# A nanobody against a DUF1659 protein

A phenylalanine on a strand of the target lay at the centre of the site, between a pair of arginines and a largely nonpolar helix face. The target was a DUF1659 domain-containing protein from Peptococcus simiae, and the binder was a nanobody. Every structure and binding effect described here was computed rather than measured.

Target sequence: MALTLKSKRLRVAMNVGEDAKGKKRIRSRSFANINFDANESQLHSACTAVASLLTGSPDEFSLVTENVLTAG

Starting nanobody: QVQLVESGGGLVQAGGSLRLSCAASGSDSGFNVMGWYRQAPGKQREVVATSIPEEGPDYADSVKGRFTISRDNDKNTVDLQMNNLKPEDTADYYCRALAFSKFNFFSSYWGQGTQVTVSS

Modelled complex:
Amino acid sequence: MALTLKSKRLRVAMNVGEDAKGKKRIRSRSFANINFDANESQLHSACTAVASLLTGSPDEFSLVTENVLTAG
Amino acid sequence: QVQLVESGGGLVQAGGSLRLSCAASGSDSGFNVMGWYRQAPGKQREVVATSIPEEGPDYADSVKGRFTISRDNDKNTVDLQMNNLKPEDTADYYCRALAFSKFNFFSSYWGQGTQVTVSS
Repeated sequence: MALTLKSKRLRVAMNVGEDAKGKKRIRSRSFANINFDANESQLHSACTAVASLLTGSPDEFSLVTENVLTAG
Repeated sequence: QVQLVESGGGLVQAGGSLRLSCAASGSDSGFNVMGWYRQAPGKQREVVATSIPEEGPDYADSVKGRFTISRDNDKNTVDLQMNNLKPEDTADYYCRALAFSKFNFFSSYWGQGTQVTVSS
């Protein structure tokens, strides 16, 4: 069994305020085509830069990966 | 070298309209994010509108329904159509663009700004 990396995406989640009932509203955006060799510091810096151009305040930055599972 | 050049600012009466334009030059590739932010004298800067391909535009609550961002990837331009302008829209408006490089680095660019004044 092996995992082979197929793709990476960055997900930037922003807190955009509250709804009428006081519940926190989160709006997420995804950015595809992330180079497989990016390190954690580069990924975090990219998310920070994107967040600075979005309304709201940063809630969570995520690296999302897709892997192919094979028999080996 | 990438340069962002804003145009379209000026003096307008409340209720009027302006169209801001931002042209990017010196780049062979497009940008992942392009948008507008503004700063009034003595105030913190705020995001106004941002074009994010495939995710739809992002607007500040104060401008929703009045401002429309549009993007032309072939010309590397981003425009902001501003309708029903209010005195509180008075600010310097700045274009910004972000690109992820093919080496997994990002690049960030700023324009020099264009002044919008809305008189009551």

Numbering runs sequentially along each chain and follows no antibody scheme. Initially, binder V33 and I52 lay against that phenylalanine, target F31. Binder D58 paired with target R27 and R29, while CDR3 covered the helix. Each variant was built on the incumbent, the best design so far.

## V33Y, I52E, D58W and F100V

Together, V33Y, I52E, D58W and F100V greatly reduced predicted target engagement. The binder could not be placed reliably, so its new contacts were unknown. Removing the acid beside the target arginines, or putting one against target F31 and L54, may have contributed.

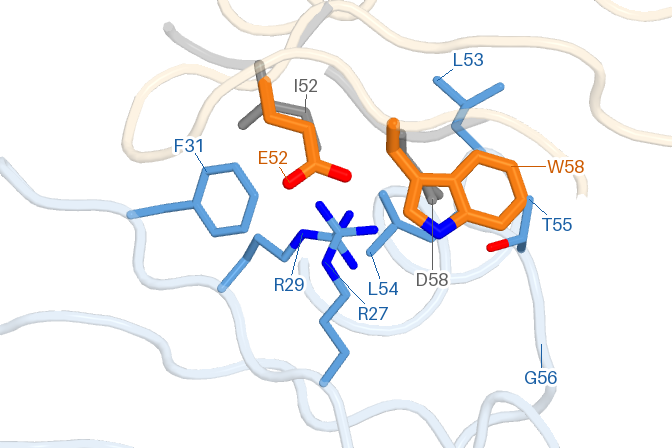
D58W and I52E overlaid on the earlier pose near target R27, R29 and F31, with old side chains gray, new ones orange and target residues blue. Dashes in these pictures mark polar contacts in a single prediction; the text counts only contacts that most of the models share.

## D58T and F100L

With D58T and F100L, predicted binding strength shrank sharply, and no dependable pose emerged. Binder D58 had formed salt bridges and hydrogen-bonded to target T55, while F100 had touched target I34. Threonine cannot supply the charge, although neither substitution was tested alone.

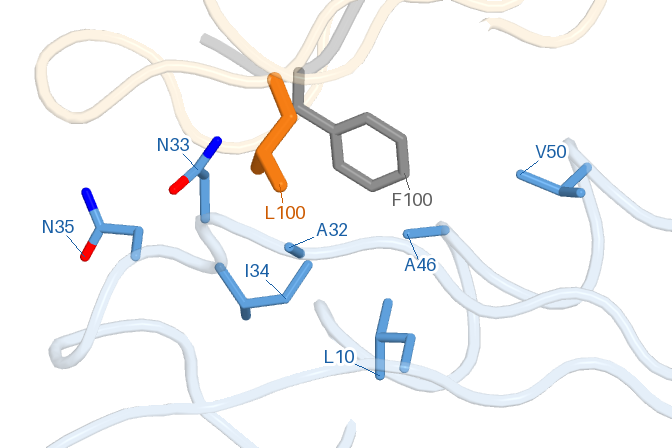
F100L near target L10, I34 and V50.

## P53I

When the binder carried P53I, its predicted affinity rose, and this variant became the incumbent. Neither residue at this CDR2 position touched the target consistently, so contacts did not explain the gain. Replacing proline may have let the loop settle differently.

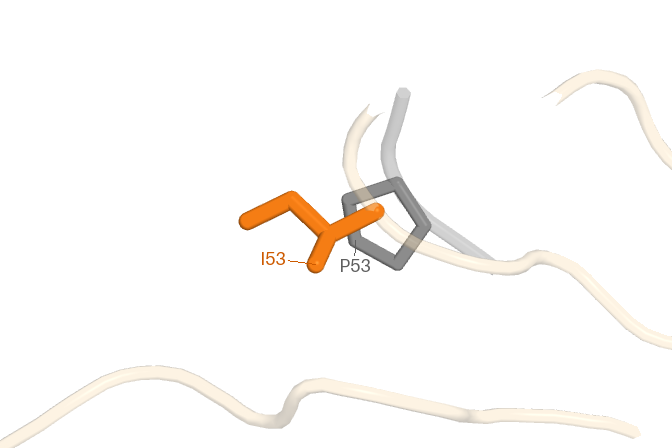
P53I, with no target residue close enough to draw.

## V33T, E55W, D58H and F100V

The set V33T, E55W, D58H and F100V fell far below the incumbent in predicted binding. Its placement was uncertain. It removed both binder acids near the target arginines and shortened F100, which had by then reached target L10, F31 and I34. Either loss could have mattered.

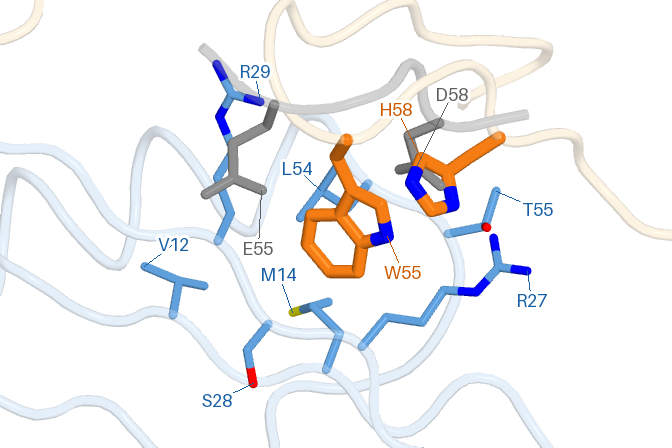
D58H and E55W near target R27, R29 and T55.

## T50E, E55Y, F105H and F106L

Binding computed for T50E, E55Y, F105H and F106L showed a large loss, without a trustworthy pose. Binder T50 had hydrogen-bonded to the backbone of target L53, and F105 and F106 had covered the helix and adjoining loop. A longer, charged residue at 50 and less nonpolar surface in CDR3 were plausible liabilities.

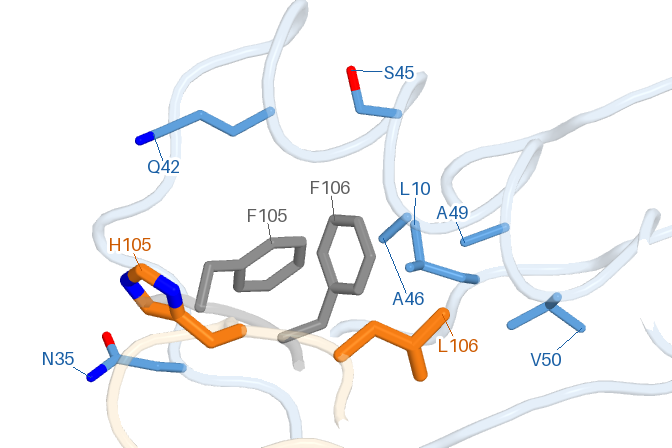
F105H and F106L near target Q42, A46 and A49.

## G56L, L98I, F105E and F106I

G56L, L98I, F105E and F106I reduced modelled engagement. Binder L56 gained a backbone hydrogen bond to target R29, but I98 lost target V50 and I106 kept only target A46. E105 gave up the phenylalanine's broad contact with the loop and helix, suggesting that a carboxylate suited that patch poorly.

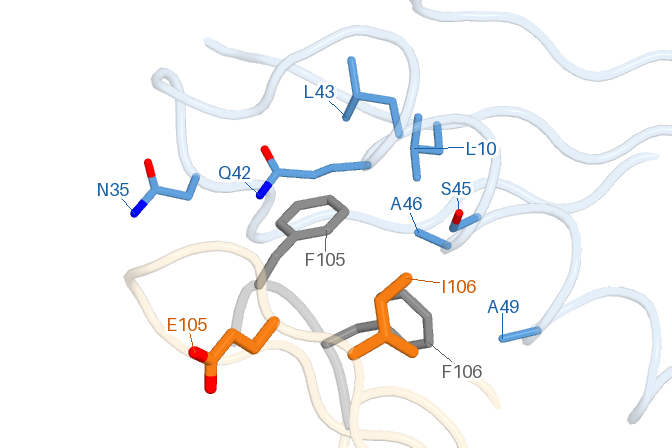
F105E and F106I near target N35, L43 and A46.

## P57Y, D58F, Y59L and L98W

For the P57Y, D58F, Y59L and L98W variant, predicted binding weakened. The pose shifted, and the substituted CDR2 residues no longer held target R27 or T55. Binder W98 kept target A49 and L53 but lost V50. The forfeited polar contacts probably contributed.

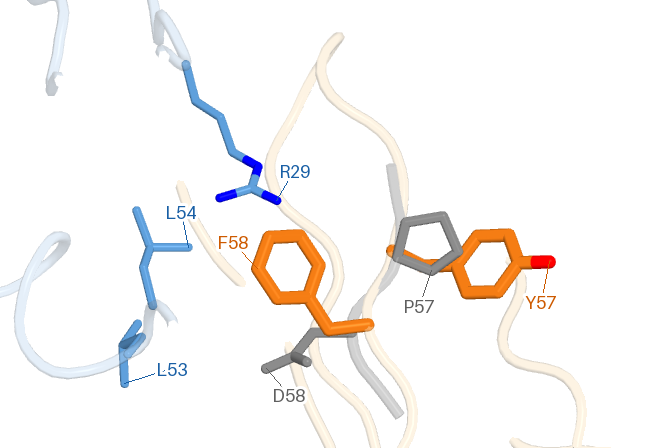
D58F and P57Y near target R29, L53 and L54, with the old binder overlaid on the new pose.

## E55D and F103R

With E55D and F103R in the binder, expected affinity rose, and both were carried forward. Binder E55 had rested on target R29 and hydrogen-bonded to the S30 backbone, whereas D55 formed salt bridges with target R27 and R29. Position 103 made no lasting contact before or after. The shorter acid offered the likelier explanation, although it was not isolated.

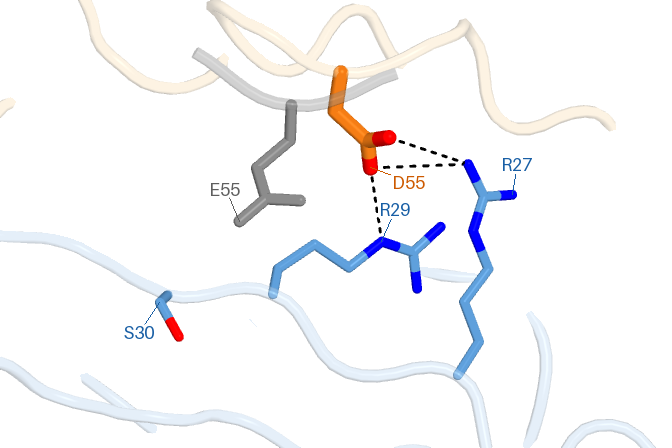
E55D near target R27, R29 and S30.

## I52P and S101N

The pair I52P and S101N was predicted to underperform the incumbent by a wide margin. Binder I52 had lain against target F31 and L54, but proline met only R29. Position 101 still just grazed target N35, which pointed toward the lost nonpolar packing, or proline's backbone constraint, as the cause.

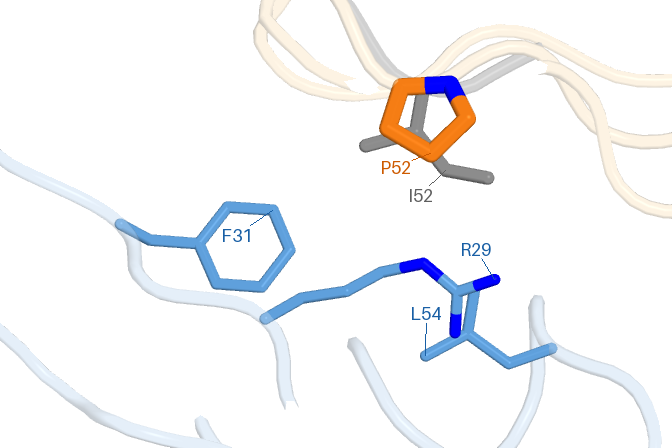
I52P near target R29, F31 and L54.

## N32Y and F106L

For N32Y and F106L, the computed result was a large loss of binding. Binder Y32 stayed on target F31 and added a hydrogen bond to the backbone of target A32. L106 lost target A49, and binder F100 lost target L10. With other contacts gained, these changes did not readily explain so steep a drop.

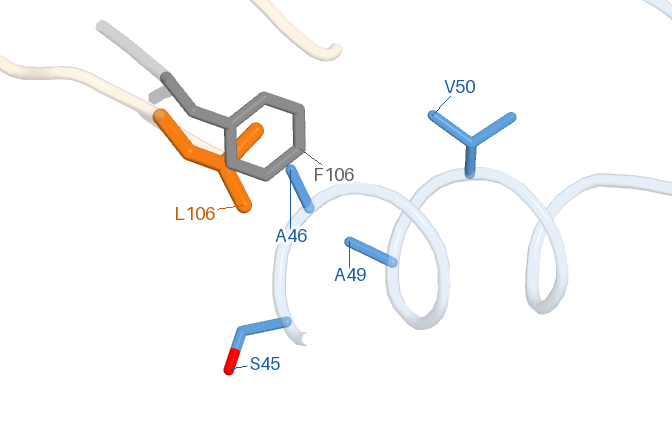
F106L near target A46 and A49.

## D58L and F105R

D58L and F105R strongly reduced predicted engagement. Binder L58 touched target L54 and T55 but lacked the aspartate's salt bridge and hydrogen bonds. R105 merely brushed target N35, where phenylalanine had spread across a patch including target I34, L43 and A46. Both ends of the interface appeared to suffer.

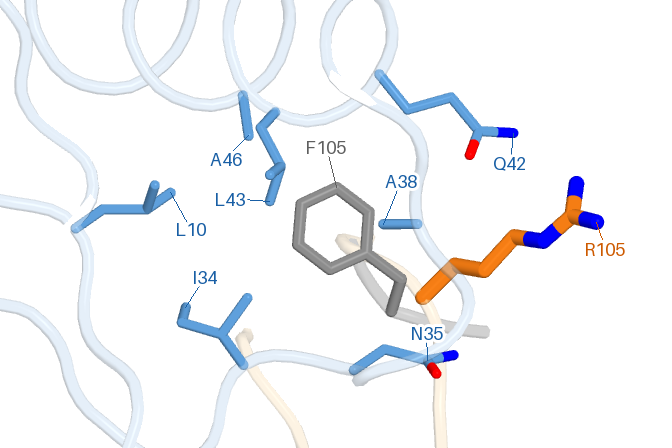
F105R near target I34, N35, L43 and A46.

## T50P and G56H

For the T50P and G56H variant, modelled binding strength fell steeply. Binder H56 gained a backbone hydrogen bond to target R27, but P50, having no donor, lost threonine's bond to the target L53 backbone. Bonds from binder D58 to the target T55 backbone and from binder R96 to target S52 also disappeared, suggesting a wider disturbance.

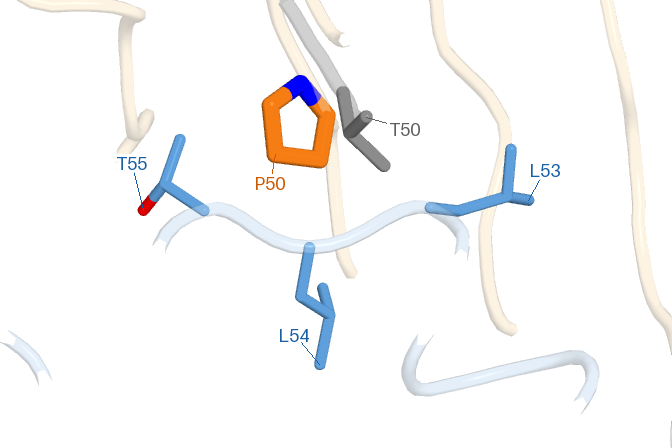
T50P near target L53, L54 and T55.

## N32H

When the binder carried N32H, its predicted affinity held about steady, and the incumbent stayed. Histidine lay against target F31 as asparagine had, consistent with some tolerance at this CDR1 position.

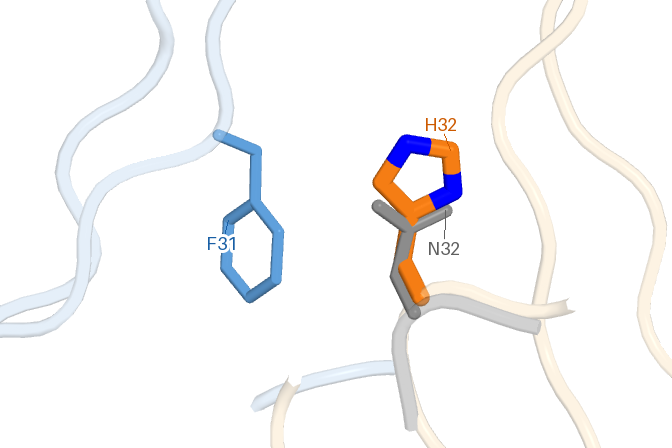
N32H beside target F31.

## V33Y

V33Y alone fell far short of the incumbent in predicted binding. Valine had touched target F31 and L53, whereas tyrosine met V50 and L53. Binder N32 and I52 also lost target F31, so the larger ring probably crowded apart the cluster around it.

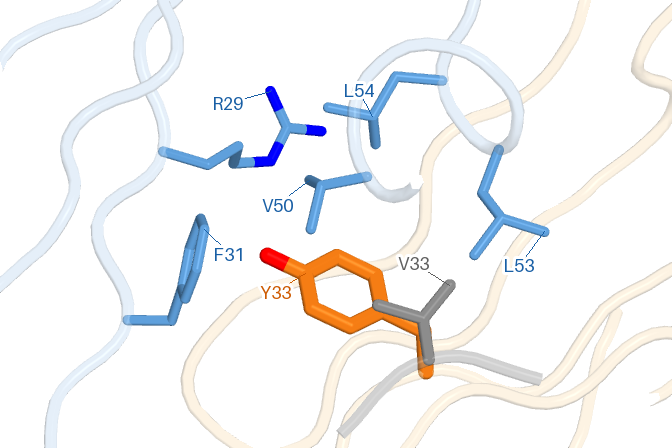
V33Y near target F31, V50 and L53.

## N32K, D55N, Y59L and F106M

Binding modelled for N32K, D55N, Y59L and F106M showed a loss. Binder K32, L59 and M106 kept their predecessors' contacts, but neutral N55 gave up the salt bridges to target R27 and R29. That loss may have contributed, as may binder F100's departure from target L10 and F31.

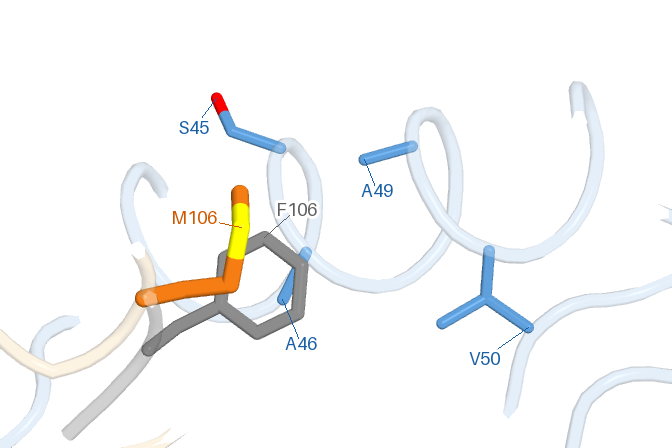
F106M near target A46 and A49.

## N32D, G56R, Y59F and L98M

N32D, G56R, Y59F and L98M improved predicted engagement, and all were kept. Binder M98 reached target A49 as well as V50 and L53, perhaps because its flexible chain followed the helix. R56 lay along target R27 and made a backbone hydrogen bond to R29, despite their like charges. Binder D55 and D58, now paired with target R29 and R27 respectively, may have eased that repulsion. Contacts at binder positions 32 and 59 were unchanged, and no single substitution could be credited.

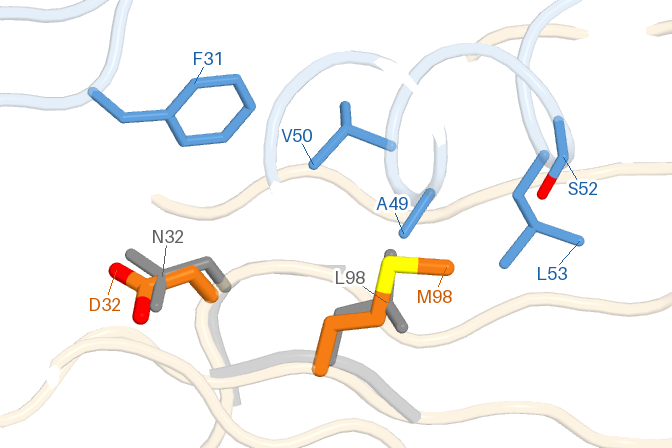
L98M and N32D near target F31, A49, V50 and L53.

## The resulting design

The best design overall carried N32D, P53I, E55D, G56R, Y59F, L98M and F103R, and was predicted to bind far better than the starting nanobody.

Final sequence: QVQLVESGGGLVQAGGSLRLSCAASGSDSGFDVMGWYRQAPGKQREVVATSIIEDRPDFADSVKGRFTISRDNDKNTVDLQMNNLKPEDTADYYCRAMAFSKRNFFSSYWGQGTQVTVSS

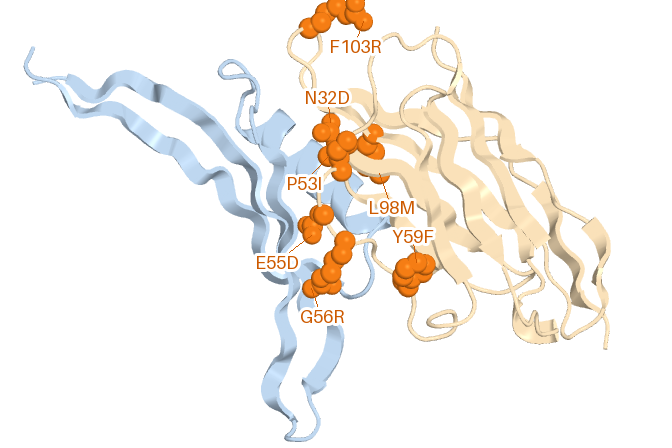
The final complex, with the target pale blue, the binder pale orange and side chains that differ from the start as orange spheres.

## What the target wanted from a binder

The predictions favored short acids at binder positions 55 and 58, facing target R27 and R29, with D58 also hydrogen-bonding to target T55. Around target F31 they favored the branched, nonpolar binder residues V33 and I52, with T50 nearby bonding to the target L53 backbone. Along the helix and adjoining loop they favored a nonpolar CDR3 face, with methionine at 98 and phenylalanines at 100, 105 and 106.

The clearest substitution to avoid was tyrosine at binder position 33, which lowered predicted binding on its own. Proline at 50 or 52, loss of the acid at 55 or 58, and replacement of F100, F105 or F106 also appeared only in poorer variants, though always alongside other substitutions.